Substitutions in a nanobody against a bacterial DUF1810 protein

The target, a DUF1810 domain-containing protein: MTDPYNLHRFVEAQDAGDTYATALEELRAGRKRSHWMWFVFPQIAGLGSSLMARTYAISSAAEADAYLRHPVLGPRLLEAAAAVAVLPAPSAADVLGAVDAVKLRSSMTLFARAAPHQPVFQRVLDRFYDGVPDEETDRRL

The starting nanobody: DVQLQASGGGSVQAGGSLRLSCVASQNLNLFARLGWYRQVPGSQRERVALIILGKANYAGSVEGRFTISRDNAKNSIYLQMNNLKPEDSAVYYCRALNRNSYWGQGTQVTVSS

A model of the two together, with the target as the first chain:
């Protein structure tokens, strides 16, 4: 009832098969090896056209704010972003592959805009993207 | 717009088997996630089995005993339940998810000792 954006879809995806725990382990090891990008680092709607991309897209800044306020999802996003921010890898692509590195930039841009008081999202952009946000995300906000 | 019709519940002795069926009014390929959930009165609905990214995922309490499957030609999702235990007694619900969540009506499974 109090979930107007159906954020529970993320909780279920992250809990299925211990996907969030696996994602965090892979991030900390510096190499993504399984499929979790849509669920863990969501991006603004309109960037992907697949069924998965549409299902797990964030519709608006208001949904991004609700995501960050969510008692499970907010802390997980902050934790995952913090794990990325400290990786010693030379590039996000070395950790995630080229396609998912693009998705990470989009996701961190979205949440940096939704929560400018949370420095970790900009810290990821600074670390791996020379501080440059995703223009396609900004255009859709 | 999306209707799900669950069936196949019933009463069975412990150690027995049942097969649940759920027919969708829409092509199953329109949904990112398909699944079965169950609910005992007074408890929250709990996940039993999911298909996500083409892979089956199970609650620990049913792994090895239950099998989720789909038949796209029949727009149907199935739950084969083997070696049933009294603690498997519940109302079982099928679910299909895209951005919206669609639930079937429940079908009762009762397992007696």
């Amino acid at each position: 009832m109090t979930d107007p954006y159906n954020l529970h879809r993320f909780v279920e995806a992250q809990d299925a098969g211990d996907t969030y725990a696996t994602a965090l382990e892979e991030l900390r090891a510096g190499r993504k090896r399984s499929h979790w990008m849509w669920f863990v680092f969501p991006q603004i709607a309109g960037l992907g056209s697949s069924l998965m991309a549409r299902t797990y897209a964030i519709s608006s800044a208001a949904e991004a704010d609700a995501y960050l306020r969510h008692p499970v999802l907010g802390p997980r996003l902050l934790e995952a972003a913090a794990a990325v921010a400290v990786l010693p890898a030379p590039s996000a692509a070395d950790v995630l592959g080229a396609v998912d590195a693009v998705k990470l930039r989009s996701s961190m841009t979205l949440f940096a805009r939704a929560a400018p008081h949370q420095p970790v999202f900009q810290r990821v952009l600074d670390r791996f993207y020379d501080g440059v946000p995703d223009e396609e995300t900004d255009r859709r906000l | 717009d999306v209707q799900l019709q669950a069936s196949g519940g019933g009463s069975v002795q412990a150690g027995g088997s049942l097969r649940l069926s759920c027919v969708a009014s829409q092509n199953l390929n329109l949904f990112a996630r398909l699944g079965w959930y169950r609910q005992v009165p007074g408890s929250q609905r709990e996940r039993v089995a999911l298909i996500i990214l083409g892979k089956a995922n199970y609650a620990g309490s049913v792994e090895g005993r239950f099998t989720i499957s789909r038949d796209n030609a029949k727009n149907s999702i199935y739950l084969q339940m083997n070696n049933l235990k009294p603690e498997d007694s519940a109302v079982y619900y099928c679910r299909a998810l895209n951005r919206n969540s669609y639930w079937g009506q429940g079908t009762q499974v009762t397992v007696s000792s």

The target site is mostly helical, including His8, Arg9, Glu12, Trp38, Phe39, Met52, Thr55 and Tyr56, with loop residues such as Asn6 and Ala16. Every structure and outcome here comes from computation, and nothing was measured in a laboratory. Both chains are numbered sequentially, without an antibody numbering scheme. All substitutions are in the nanobody, and each variant is compared with the working design, the best so far. Initially that is the starting nanobody, which the model cannot place reliably on the target.

1. What does Leu30Asp + Ala32Pro do in CDR1? Predicted binding is weaker. Proline restricts the backbone and aspartate adds charge, but neither design has a dependable pose, so no contact explains the loss.

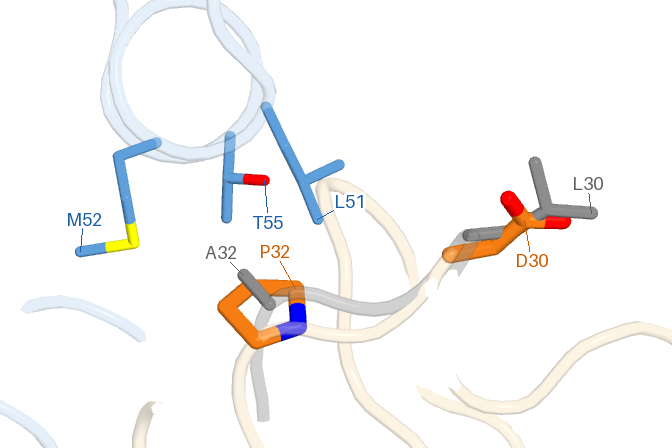
Leu30Asp and Ala32Pro near target Leu51, Met52 and Thr55, with old side chains gray, new ones orange and target residues blue. Each close-up shows one of several predicted models, with close polar atoms joined by dashes; the description keeps to bonds found in a majority of the models.

2. How does Ala32Tyr + Arg99Trp fare? It scores below the working design. These large aromatics in CDR1 and CDR3 leave the placement unresolved, so their effects cannot be traced.

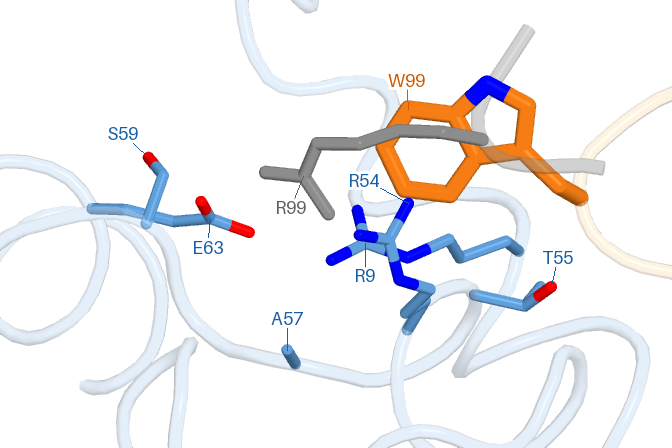
Arg99Trp with target Arg9, Thr55, Ala57 and Glu63.

3. What follows from Asn57Leu + Leu97Asp? The pair is predicted to be harmless, but no help. CDR2 becomes more hydrophobic and CDR3 more polar, yet with no settled interface the tie says little about either position.

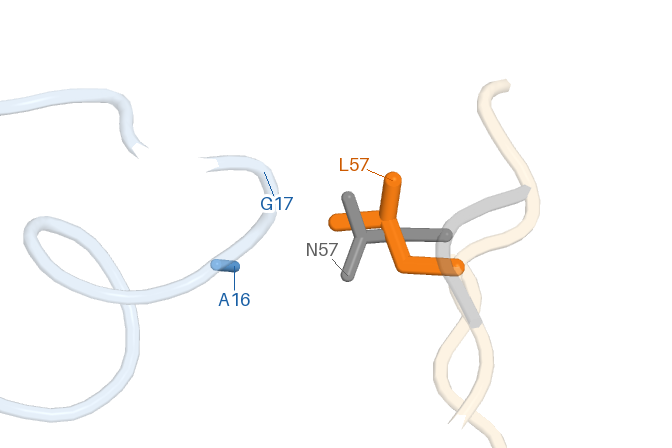
Asn57Leu with target Ala16 and Gly17.

4. What about Asn57Glu + Arg99Gly? This variant comes out behind in the prediction. It adds an acid to CDR2 and strips a basic side chain from CDR3, with still no trustworthy contacts to interpret.

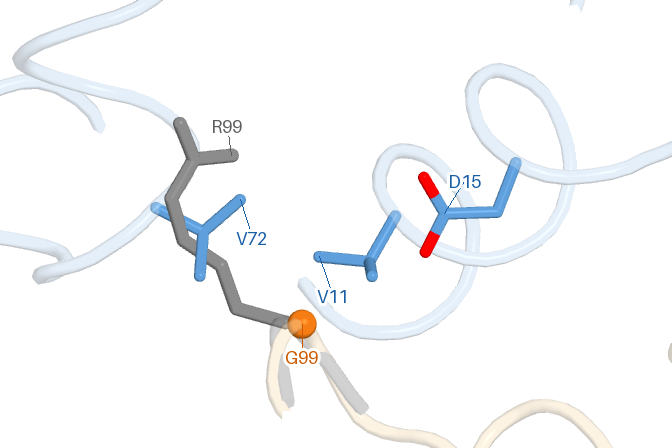
Arg99Gly with target Val11, Asp15 and Val72, the old binder superimposed on the new pose.

5. How does Ile52Thr + Leu97Ile + Asn98Asp compare? It is expected to reduce affinity. The pose remains uncertain and the cause unknown, so the starting nanobody stays the working design.

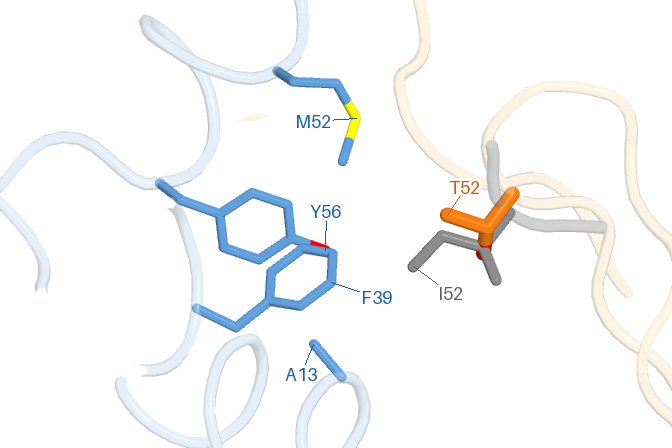
Ile52Thr with target Ala13, Phe39, Met52 and Tyr56.

6. What does Leu30Asp + Ile52Phe do? Predicted binding is far stronger, and both substitutions are kept. A credible pose appears, with the nanobody's Phe52, in CDR2, resting against target Ala13, Phe39, Met52 and Tyr56, while its Asp30 only grazes target Leu51. An aromatic ring suits that hydrophobic patch and plausibly anchors the complex, although neither substitution is tested alone.

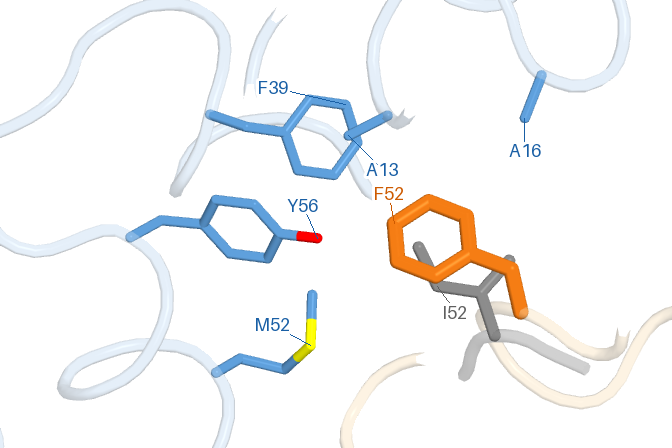
Ile52Phe with target Ala13, Phe39, Met52 and Tyr56.

7. What is the effect of Phe52Glu + Arg95Tyr? The variant scores above the working design and replaces it. The nanobody's Glu52 gives up much of the ring's packing, but still lies against target Met52 and hydrogen-bonds to target Tyr56. In CDR3, Arg95 had a salt bridge with target Glu12, whereas Tyr95 has no steady partner. Elsewhere, the nanobody's Ala32 meets target Leu51, and its Arg33 gains hydrogen bonds to target Tyr56 and the Arg9 backbone. These new bonds may outweigh the losses.

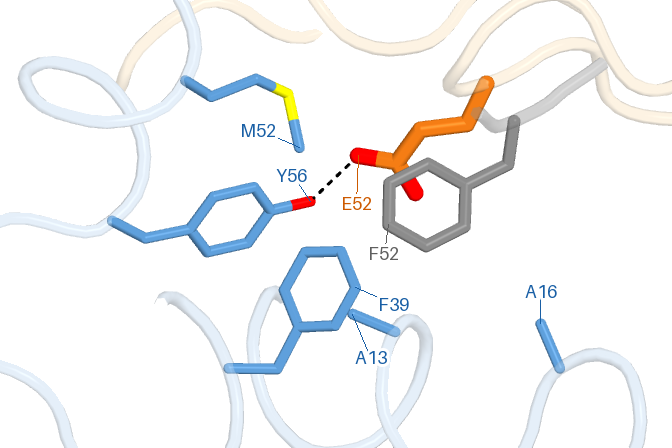
Phe52Glu with target Phe39, Met52 and Tyr56.

8. How does Leu97Thr + Asn98Asp fare in CDR3? It is predicted to be very harmful, and the pose is no longer reliable. The nanobody's Leu97 had leaned on target Arg9 and Thr55, and its Asn98 backbone had hydrogen-bonded to Thr55. The shorter, polar threonine may cover that surface poorly, or the new charge may unsettle the loop.

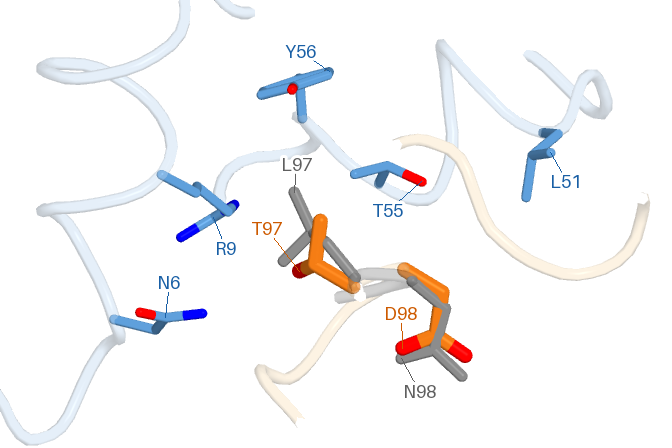
Leu97Thr and Asn98Asp with target Arg9 and Thr55, the variant superimposed on the earlier design's pose.

9. What comes of Asp30Lys + Ser101Tyr? The variant comes out far behind in the prediction. Nanobody position 30 skims target Leu51 with either charge. In CDR3, Ser101's hydrogen bond to target Asn6 gives way to Tyr101 packing against target His8 and hydrogen-bonding to Glu12. The nanobody's Arg33 also gains a salt bridge with Glu12, and its framework Tyr37 a hydrogen bond to His8. These apparently useful contacts do not explain the drop.

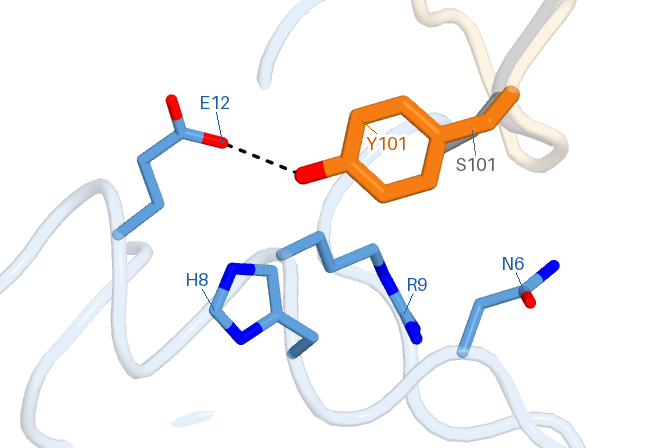
Ser101Tyr with target Asn6, His8, Arg9 and Glu12.

10. What happens with Arg33Val + Leu53Ile? Predicted binding is much weaker, and the placement becomes uncertain. The nanobody's Arg33, in CDR1, had linked target Arg9, Glu12 and Tyr56, while its Leu53, in CDR2, nestled against target Trp38, Phe39 and Met52. Valine lacks arginine's reach and hydrogen-bonding groups, and isoleucine branches closer to the backbone than leucine. Either change could be responsible.

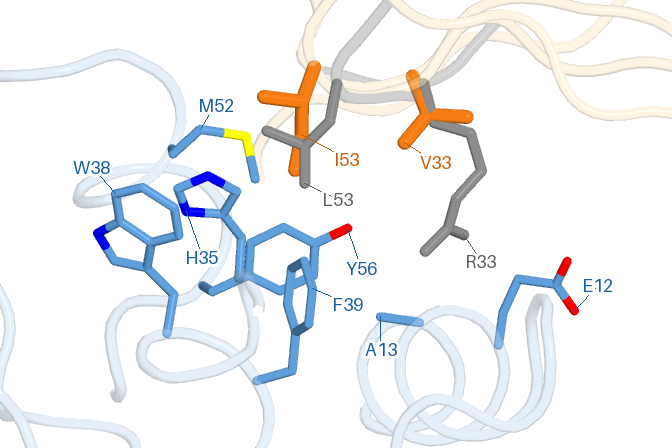
Arg33Val and Leu53Ile with target Glu12, Trp38, Phe39, Met52 and Tyr56.

11. How does Asn29Asp + Asn98Thr + Ser101Tyr compare? It is expected to enhance affinity, and all three are carried forward. The nanobody's Tyr101 again trades target Asn6 for His8 and Glu12, and now also lies against Arg9. Its Arg33 forms the salt bridge with Glu12, and its Tyr37 engages His8 and Glu12. Nanobody position 29 still just brushes target Leu51, Ala32 leaves that residue, and Thr98 loses the backbone bond to target Thr55. The network around Glu12 may help, but much of it also appears in variant 9. Tyr101's value may therefore depend on its companions, with Lys30 a suspect in that earlier loss.

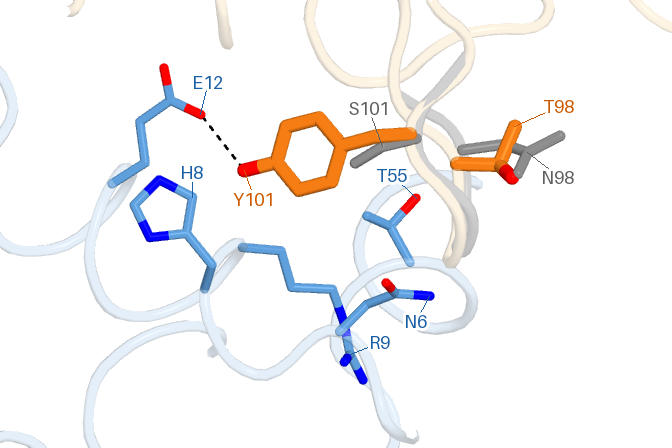
Asn98Thr and Ser101Tyr with target His8, Arg9, Glu12 and Thr55.

12. What does Asp29Leu + Leu50Gln + Glu52Ser do? It scores far below the working design. Nanobody position 29 remains peripheral, but CDR2 loosens. Leu50 had packed against target Glu12 and Ala16, which Gln50 hardly reaches. Glu52 had contacted target Phe39, Met52 and Tyr56, whereas Ser52, probably too short, holds none steadily. The nanobody's Tyr37 and Arg47 lose their packing with Glu12, and its Arg33 the bond to the target Arg9 backbone. New CDR3 contacts with target Thr55 and Asn6 apparently cannot compensate.

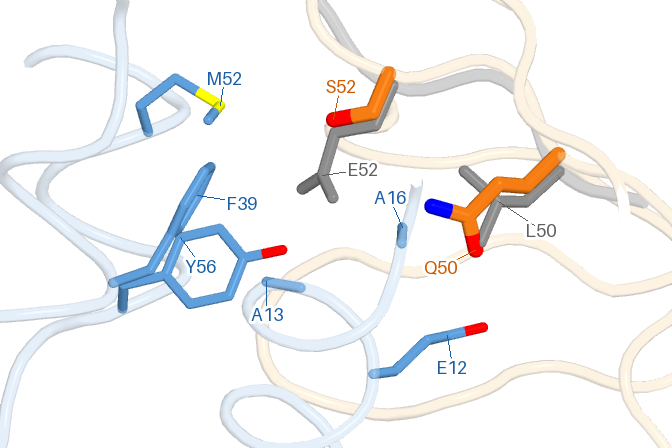
Leu50Gln and Glu52Ser with target Glu12, Ala16, Phe39, Met52 and Tyr56.

13. What follows from Asn57Tyr + Arg99Val? The pair is predicted to be harmful. The nanobody's Tyr57 covers target Ala16 and Gly17 but lacks Asn57's hydrogen bond to the Gly17 backbone, and its Leu50 slips off Ala16. Val99 retains only the packing against target Thr55, losing Arg99's salt bridge with target Glu63 and hydrogen bonds to Asn6 and the Ala57 backbone. The lost polar links seem to matter more than relieving Arg99's possible repulsion with target Arg9.

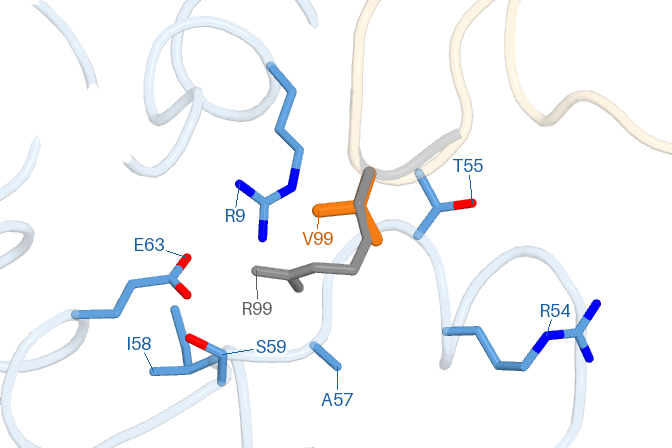
Arg99Val with target Arg9, Thr55, Ala57 and Glu63.

14. What about Arg99Leu + Tyr101His? This variant is expected to reduce affinity sharply, and it has no dependable pose. Leucine cannot reproduce arginine's salt bridge with target Glu63, and histidine may be too short to span target His8, Arg9 and Glu12 as tyrosine did. Their shares of the loss are unknown.

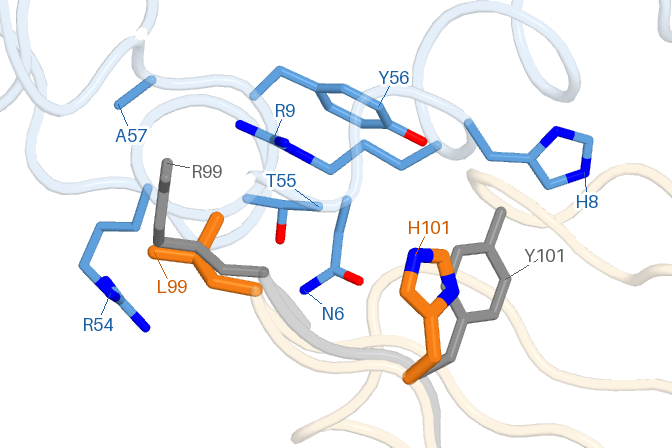
Arg99Leu and Tyr101His with target Asn6, His8, Arg9 and Thr55, the variant superimposed on the earlier design's pose.

15. How does Arg33Gly + Asn57Thr fare? It comes out far behind in the prediction, without a reliable placement. Glycine removes the side chain that bridged target Arg9, Glu12 and Tyr56, and threonine may not reach the target Gly17 backbone as asparagine did. Together with variant 10, this suggests that the nanobody's Arg33 matters, though it is never changed alone.

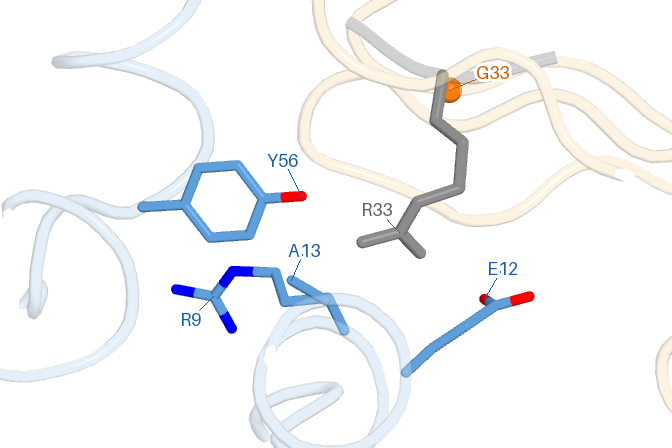
Arg33Gly with target Arg9, Glu12 and Tyr56, the variant superimposed on the earlier design's pose.

The best design is variant 11, carrying Asn29Asp + Leu30Asp + Ile52Glu + Arg95Tyr + Asn98Thr + Ser101Tyr. Its interface is confidently modelled, and its predicted binding is far stronger than the starting nanobody's.

The final sequence: DVQLQASGGGSVQAGGSLRLSCVASQNLDDFARLGWYRQVPGSQRERVALIELGKANYAGSVEGRFTISRDNAKNSIYLQMNNLKPEDSAVYYCYALTRNYYWGQGTQVTVSS

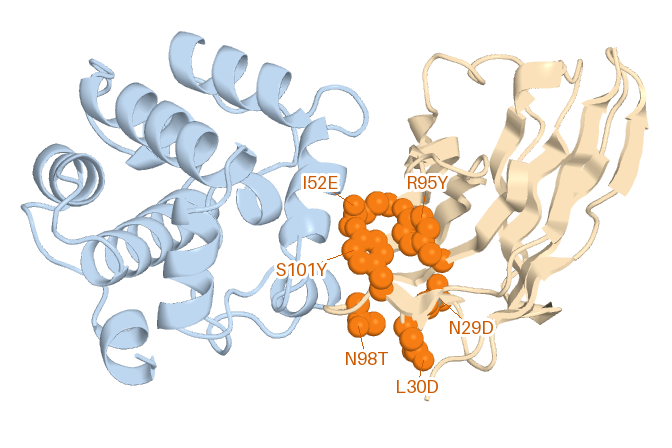
The final complex, with the target pale blue, the nanobody pale orange and side chains that differ from the start as orange spheres.

The predictions favor a binder that surrounds target Glu12 with partners. Here the nanobody supplies a salt bridge from Arg33, hydrogen bonds from Tyr37, Tyr95 and Tyr101, and packing from Arg47 and Leu50. They also favor covering target Trp38, Phe39 and Met52 with a hydrophobic side chain such as Leu53, beside a residue at position 52 long enough to reach target Met52 and Tyr56, as glutamate does while adding a hydrogen bond. Further out, the favored nanobody has Leu97 against target Arg9 and Thr55, a long basic Arg99 reaching target Glu63, and the Asn57 amide beside the target Gly17 backbone.

Since every variant combines substitutions, these preferences are inferences. The predictions argue against replacing the nanobody's Arg33 or Arg99 with uncharged residues, placing small polar side chains at position 52, making Leu50 or Leu97 polar once they contact the target and, more tentatively, putting a positive charge at position 30.